Sequence changes in a minibinder designed against RaiA

The target was the bacterial ribosome-associated translation inhibitor RaiA.

Target sequence: MKLTITSRHFKAGEELESLVREALEHVRSFHDGVIGADVVLERANNACSAEFVLKLNGKTLVAKETAEDFFKAIHGAREALVRQIRKLKTKEQRWER

Starting binder sequence: LLRYIVATYRTILALADLRDYMRDELGASEAELQAVQNVIDALSRILIPLIEMAEEERRRREGNQ

Co-folded model of the target and the binder:
Amino acid sequence: MKLTITSRHFKAGEELESLVREALEHVRSFHDGVIGADVVLERANNACSAEFVLKLNGKTLVAKETAEDFFKAIHGAREALVRQIRKLKTKEQRWER
Amino acid sequence: LLRYIVATYRTILALADLRDYMRDELGASEAELQAVQNVIDALSRILIPLIEMAEEERRRREGNQ
């Protein structure tokens, strides 16, 4: 899938980029329609945020988490996306006729 | 260091899948689901310092530029 990672006000290292990639490949495993994702990582004051914009066919799912560190922000955003994908798949199965 | 960080996170992801399977397919109790979550939380506590250590070393190198 196409993955874009943007870091605001800091430079993300390969460790964070690898975590984002692992999280999104995991999310992709829940839905065949995932085309790609845009991720914004931002460090501001004492907080870290991760915003995941997941692109599917004709739809976009967004999750943003703010936490004490980037791992918690990334992991939380992944969990929010998984919840949204599960709800979306339930709707799609009812509407695929 | 990167290998250990990635391997730990992949383990966390696998446990999240197990927790979800236990909840959705096996009807596990809240206590059973919490037990799996506790393992996830413990691994997260291990992973976070490794990420911070790697990030701090990078900042030191790049802060001289």

All structures were generated by a model, and the effects on binding were predicted from those structures rather than measured.

The first design, Ile51→Ala/Arg59→Val, came out behind the starting sequence in the prediction and was dropped. In the binder's second helix, Ile51 had rested against target Leu19 and Phe71, whereas alanine made no lasting contact. Position 59 did not engage the target with either side chain. The loss of hydrophobic bulk at position 51 was the likelier cause, although the changes were not tested separately.

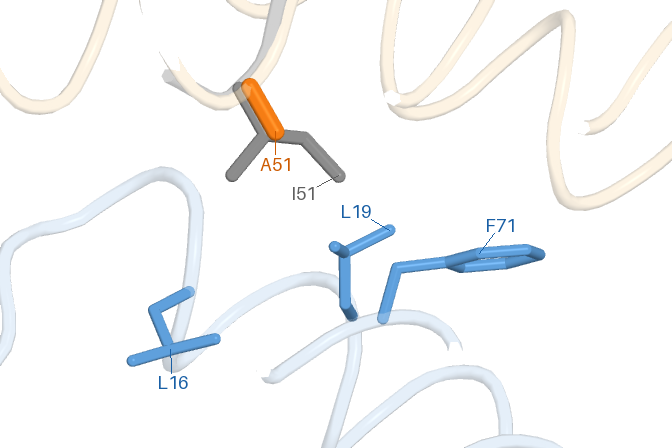
Ile51→Ala beside target Leu16, Leu19 and Phe71, with the old side chain in gray, the new one in orange and target residues in blue. The close-ups each come from a single predicted structure, whose polar contacts are dashed; the text follows the consensus of the predictions, so the two can differ.

Leu47→Ile, also in the second helix, came out ahead in the prediction and became the parent sequence. Both side chains lay against target Phe71. Elsewhere, binder Arg58 gained a hydrogen bond to the backbone of target Lys11, while binder Leu2 and Ile5 lost contact with target Glu15. Isoleucine branches closer to the backbone and may have fitted the aromatic ring better, but the contacts did not establish this.

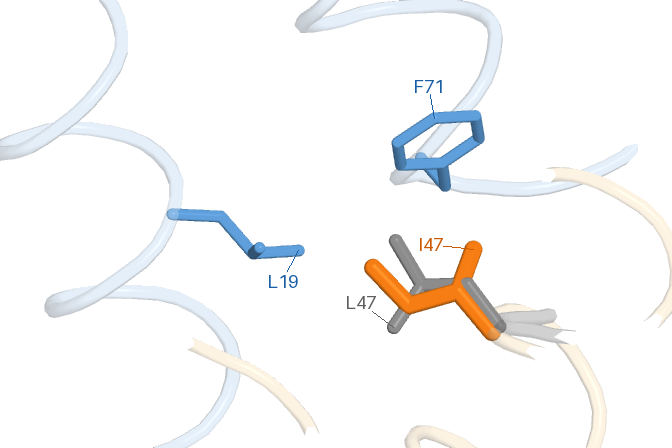
Leu47→Ile with target Leu19 and Phe71.

With Val6→Ile/Arg23→Ile in the first helix, the design fell behind its parent in the prediction. Ile6 kept valine's contact with target Glu22 and also reached Ser18. Ile23 made no sustained contact, removing a positive charge that had been close to target Arg86. Both effects looked favorable and did not explain the result, though binder Arg58 also lost its backbone hydrogen bond. Neither change was kept.

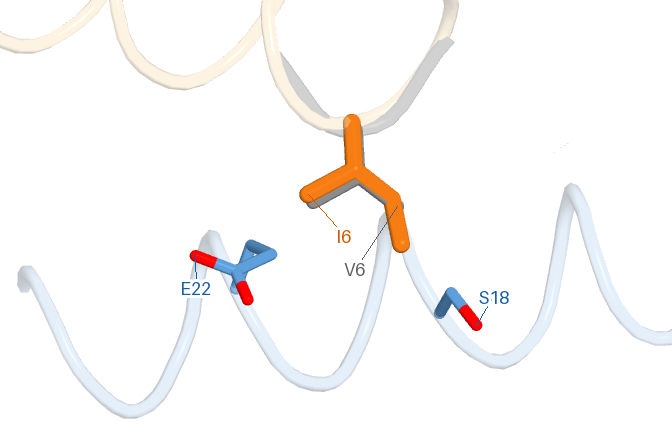
Val6→Ile with target Ser18 and Glu22.

The prediction put Gln37→Arg/Glu55→Gln ahead, and both second-helix changes entered the parent sequence. Position 37 had no stable contact before or after. Binder Glu55 had formed a salt bridge with target Arg43 but had also pressed against the like-charged target Glu15. Neutral glutamine gave up the bridge and stayed against Glu15. Relief of that repulsion may have outweighed the lost bridge, although a contribution from Arg37 could not be excluded.

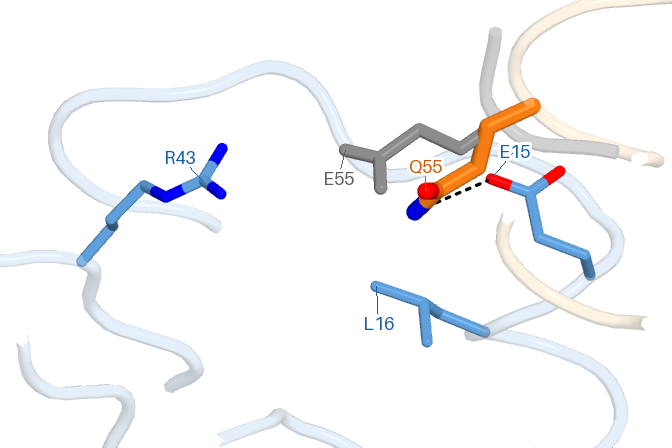
Glu55→Gln with target Glu15, Leu16 and Arg43.

Arg58→His came out behind in the prediction and was discarded. Late in the second helix, histidine still touched target Gly13, but it offered Glu15 a hydrogen bond in place of arginine's salt bridge. Among other shifts, binder Gln55 traded its contact with target Glu15 for a hydrogen bond to the Ala12 backbone, and binder Glu52 came near the like-charged target Asp69. A shorter, mostly uncharged side chain was probably a poorer partner for Glu15.

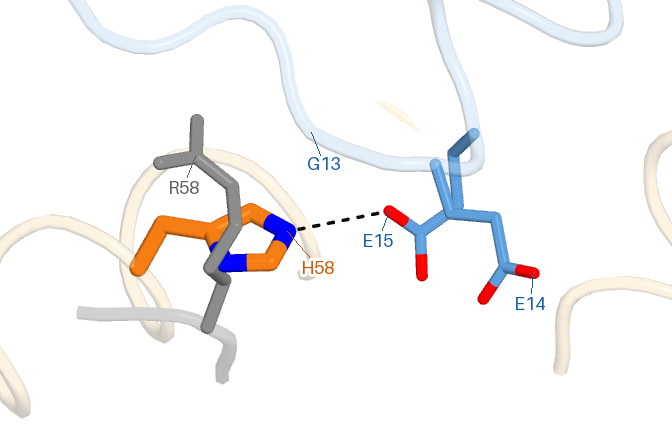
Arg58→His with target Gly13, Glu14 and Glu15, the old binder laid onto the new pose.

Gly63→Ala moved the design ahead in the prediction and was carried into the parent sequence. Neither residue, near the end of the second helix, held a contact with the target, and the only interface difference was that binder Ile5 drew away from target Leu19. Alanine favors a helix more than glycine does, so it may have steadied the segment bearing binder Arg58 and Glu62.

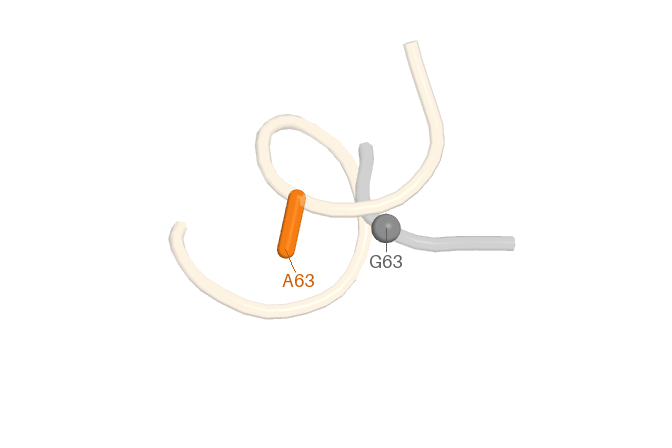
Gly63→Ala, with no target residue near enough to be drawn.

Ala16→Arg left the design far behind in the prediction, and alanine was retained. In the first helix, the small side chain had only grazed target Arg78 and Glu79. Arginine formed a salt bridge with Glu79 but brought its charge close to Arg78. Binder Arg19 lost its own bridge to Glu79, along with its proximity to Arg78, and binder Asp20 sat less closely against target Arg86. The new residue apparently displaced an existing pairing instead of adding to it.

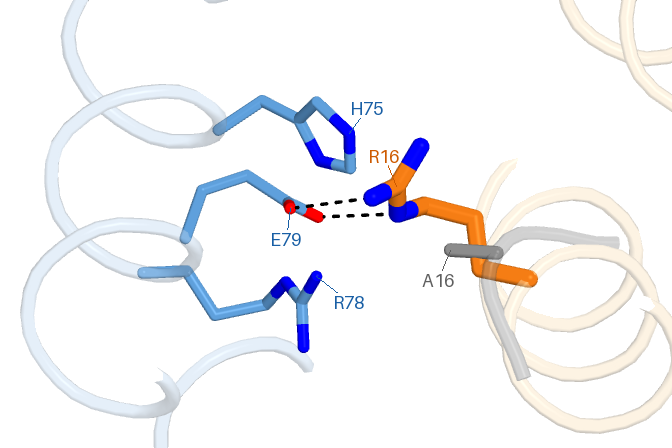
Ala16→Arg with target His75, Arg78 and Glu79.

Ile5→Tyr finished about level with the parent sequence in the prediction and was not adopted. Early in the first helix, isoleucine had just brushed target Leu19, while tyrosine leaned on Glu15. Binder Arg58 moved against target Glu14 and Glu15 but lost its hydrogen bond to the Lys11 backbone, and binder Leu2 and Ile48 lost contact with target Glu14 and Lys72, respectively. The gains and losses seemed to cancel.

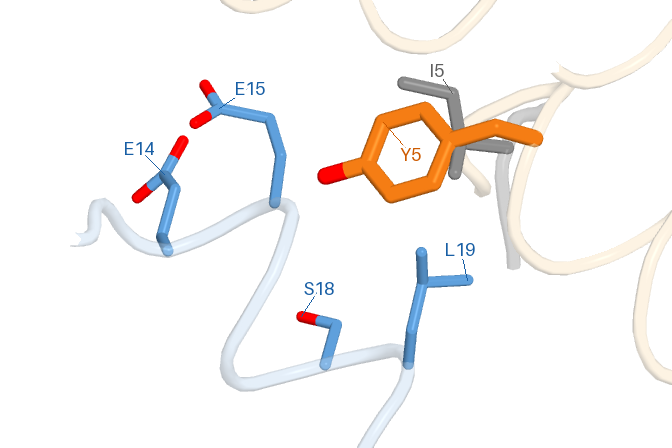
Ile5→Tyr with target Glu14, Glu15, Ser18 and Leu19.

The design carrying Gln55→Ile came out far behind in the prediction and was set aside. Isoleucine left target Glu15 for the hydrophobic Leu16 and Phe70. Binder Ile5 reached target Glu15 and binder Glu52 gained a salt bridge with target Arg43, but the hydrogen bond from binder Arg58 to the Lys11 backbone disappeared. A nonpolar side chain may have been ill suited to a site flanked by charges, though the contacts did not account for so large a setback.

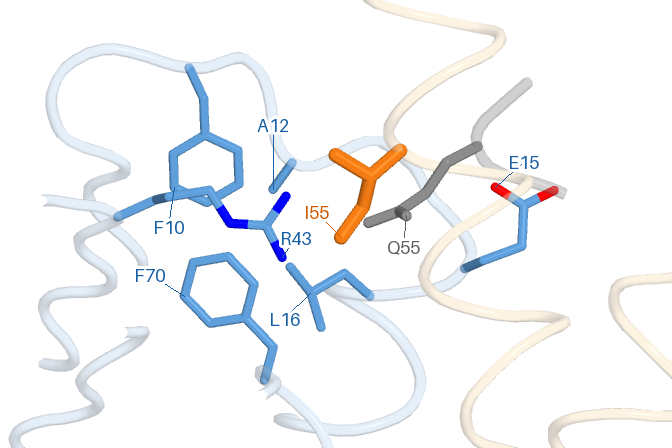
Gln55→Ile with target Phe10, Ala12, Glu15, Leu16, Arg43 and Phe70.

Tyr9→Lys/Asp17→His, both in the first helix, fell far behind in the prediction and was abandoned. The model could not place this binder reliably, so no new contacts could be assigned. In the parent sequence, Tyr9 had lain among target Leu19, Glu22, Ala23, Phe71 and His75 and had hydrogen-bonded to His75, while Asp17 had hydrogen-bonded to target His26. Replacing an aromatic ring with a charged chain in a largely hydrophobic site was a plausible cause, but the change at position 17 may have shared the blame.

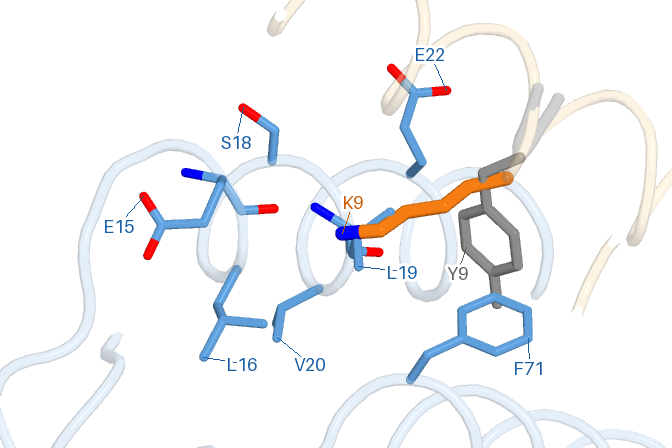
Tyr9→Lys with target Glu15, Leu16, Ser18, Leu19, Val20, Glu22 and Phe71, the variant laid onto the earlier design's pose.

For Val6→Ile/Arg19→Leu, the prediction placed the design far behind, and the parent sequence stood. Ile6 again touched target Ser18 and Glu22, and binder Arg58 again lost its backbone hydrogen bond. Leucine at binder position 19 had no persistent contact, shedding both the repulsion from target Arg78 and the salt bridge to Glu79. That bridge had also been lost with Ala16→Arg, suggesting that it mattered, although Val6→Ile was never tested alone.

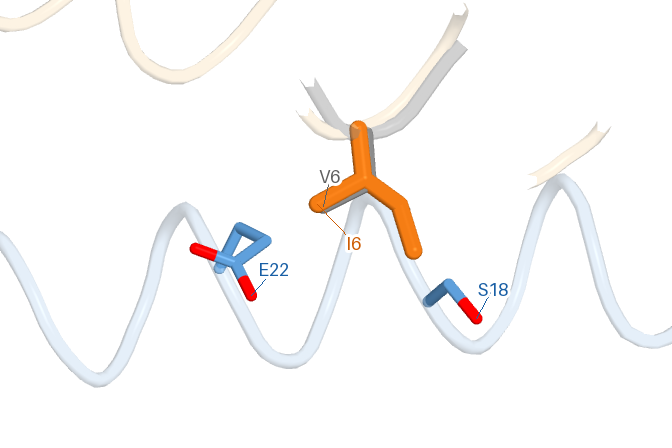
Val6→Ile with target Ser18 and Glu22.

Ile12→Leu came out behind in the prediction and was not retained. In the middle of the first helix, leucine preserved the contact with target Phe71 and added one with His75. The extra contact did not explain the decline; isoleucine's shape may simply have fitted better beside Phe71.

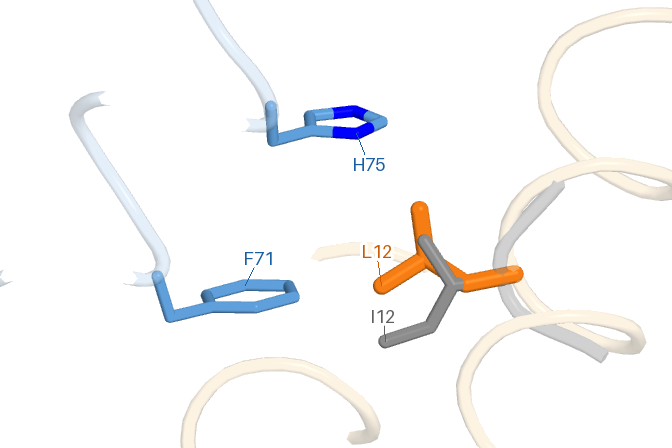
Ile12→Leu with target Phe71 and His75.

After Arg10→Met, the design trailed the parent sequence in the prediction, so arginine stayed. Methionine still lay along target Glu22 from the first helix but could not form the salt bridge. With no other contacts altered, the result pointed to the value of a positive charge opposite Glu22.

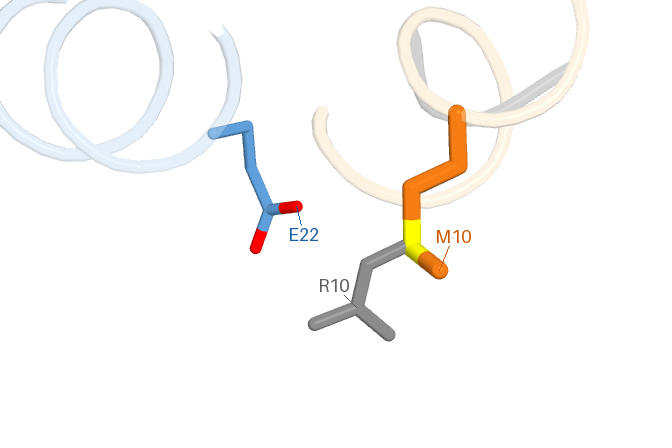
Arg10→Met with target Glu22.

Arg58→Lys/Glu62→Asp ended far behind in the prediction and was discarded. Both changes conserved charge but shortened the side chain. Lys58 touched the target loop at Lys11, Ala12 and Gly13, yet made neither the salt bridge to Glu15 nor the backbone hydrogen bond. Asp62 scarcely reached target Lys11, with which glutamate had formed a salt bridge. Binder Gln55 also left target Glu15, while binder Ile5 gained contact with Glu15 and Leu19. Reach and geometry apparently mattered here as well as charge, though the two changes could not be separated.

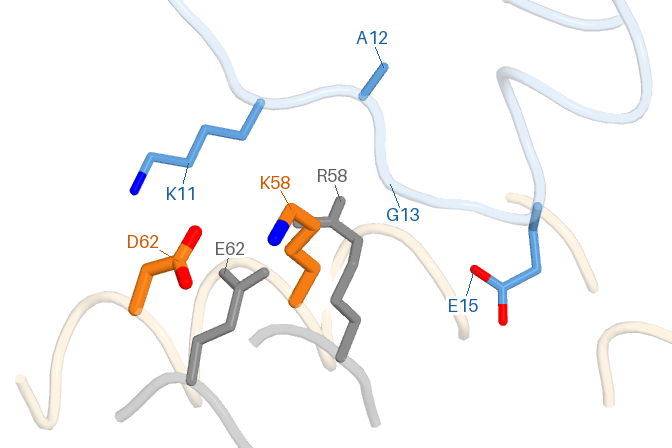
Arg58→Lys/Glu62→Asp with target Lys11, Ala12, Gly13 and Glu15.

The prediction placed Ile12→Phe/Gln55→Lys far behind the parent sequence, and neither change was carried forward. Like leucine before it, Phe12 touched target Phe71 and His75, but this time binder Tyr9 lost all contact with His75, including the hydrogen bond. Lys55 only skimmed target Glu15 despite its opposite charge. Binder Ile51 gained contact with that glutamate, and binder Ile48 lost target Lys72. The larger ring may have crowded Tyr9 away from His75, but Lys55 could also have contributed.

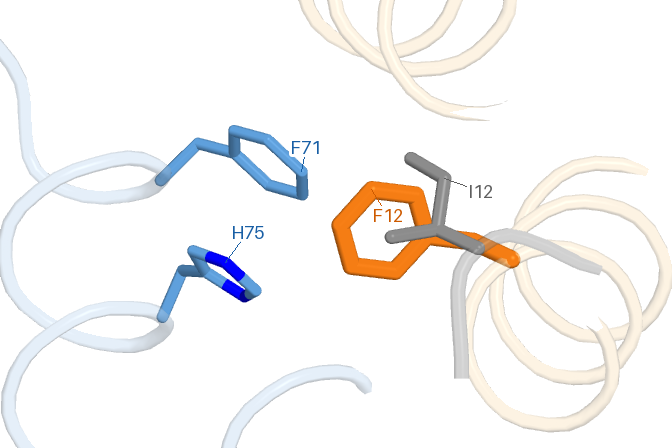
Ile12→Phe with target Phe71 and His75.

Ser44→Leu, in the second helix, came out behind in the prediction and was dropped. Leucine touched target Phe71 as serine had, but binder Ile12 lost its contact with that ring. Binder Ile48 parted from target Asp69 and binder Arg58 lost its backbone hydrogen bond, while binder Ile5 regained target Leu19. The added bulk probably disturbed the side chains already gathered around Phe71.

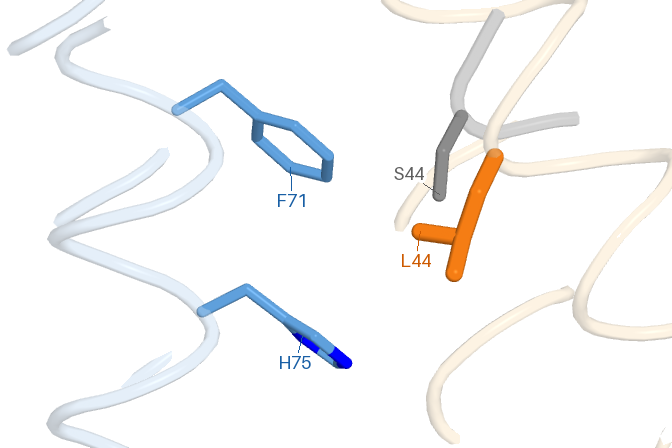
Ser44→Leu with target Phe71 and His75.

The best design overall carried Gln37→Arg/Leu47→Ile/Glu55→Gln/Gly63→Ala. It came out far ahead of the starting sequence in the prediction, and its interface was modelled with confidence.

Final binder sequence: LLRYIVATYRTILALADLRDYMRDELGASEAELQAVRNVIDALSRIIIPLIEMAQEERRRREANQ

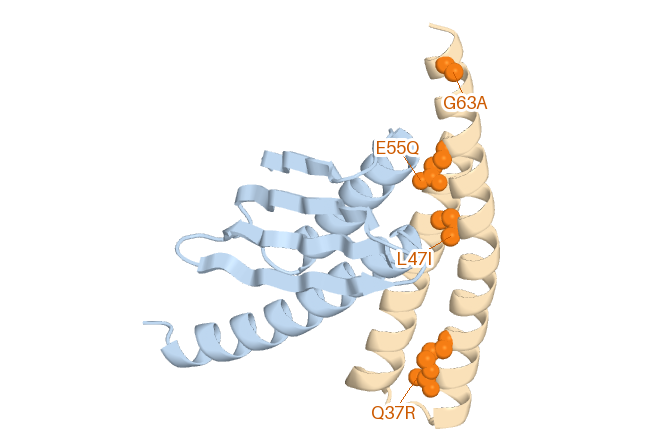
The whole final complex, with the target in pale blue, the binder in pale orange and the side chains that differ from the start as orange spheres.

Overall, the predictions favored a closely fitted hydrophobic center around target Leu19 and Phe71. The binder supplied it with isoleucines at positions 12, 47, 48 and 51, a small serine at 44, and Tyr9, which also hydrogen-bonded to target His75. Around that center, the favored design paired binder Arg10 with target Glu22, Arg19 with Glu79, Asp20 with Arg86, Arg58 with Glu15 and Glu62 with Lys11, and hydrogen-bonded Asp17 to His26. It had neutral, polar glutamine at position 55, small alanine at 16 and helix-favoring alanine at 63, while position 5 tolerated tyrosine. The predictions disfavored designs that shortened or neutralized the charged partners at binder positions 10, 19, 58 and 62, stripped the hydrophobic side chain from 9 or 51, put isoleucine at 55, or added bulk at 12, 16 or 44, where new contacts came at the expense of existing ones.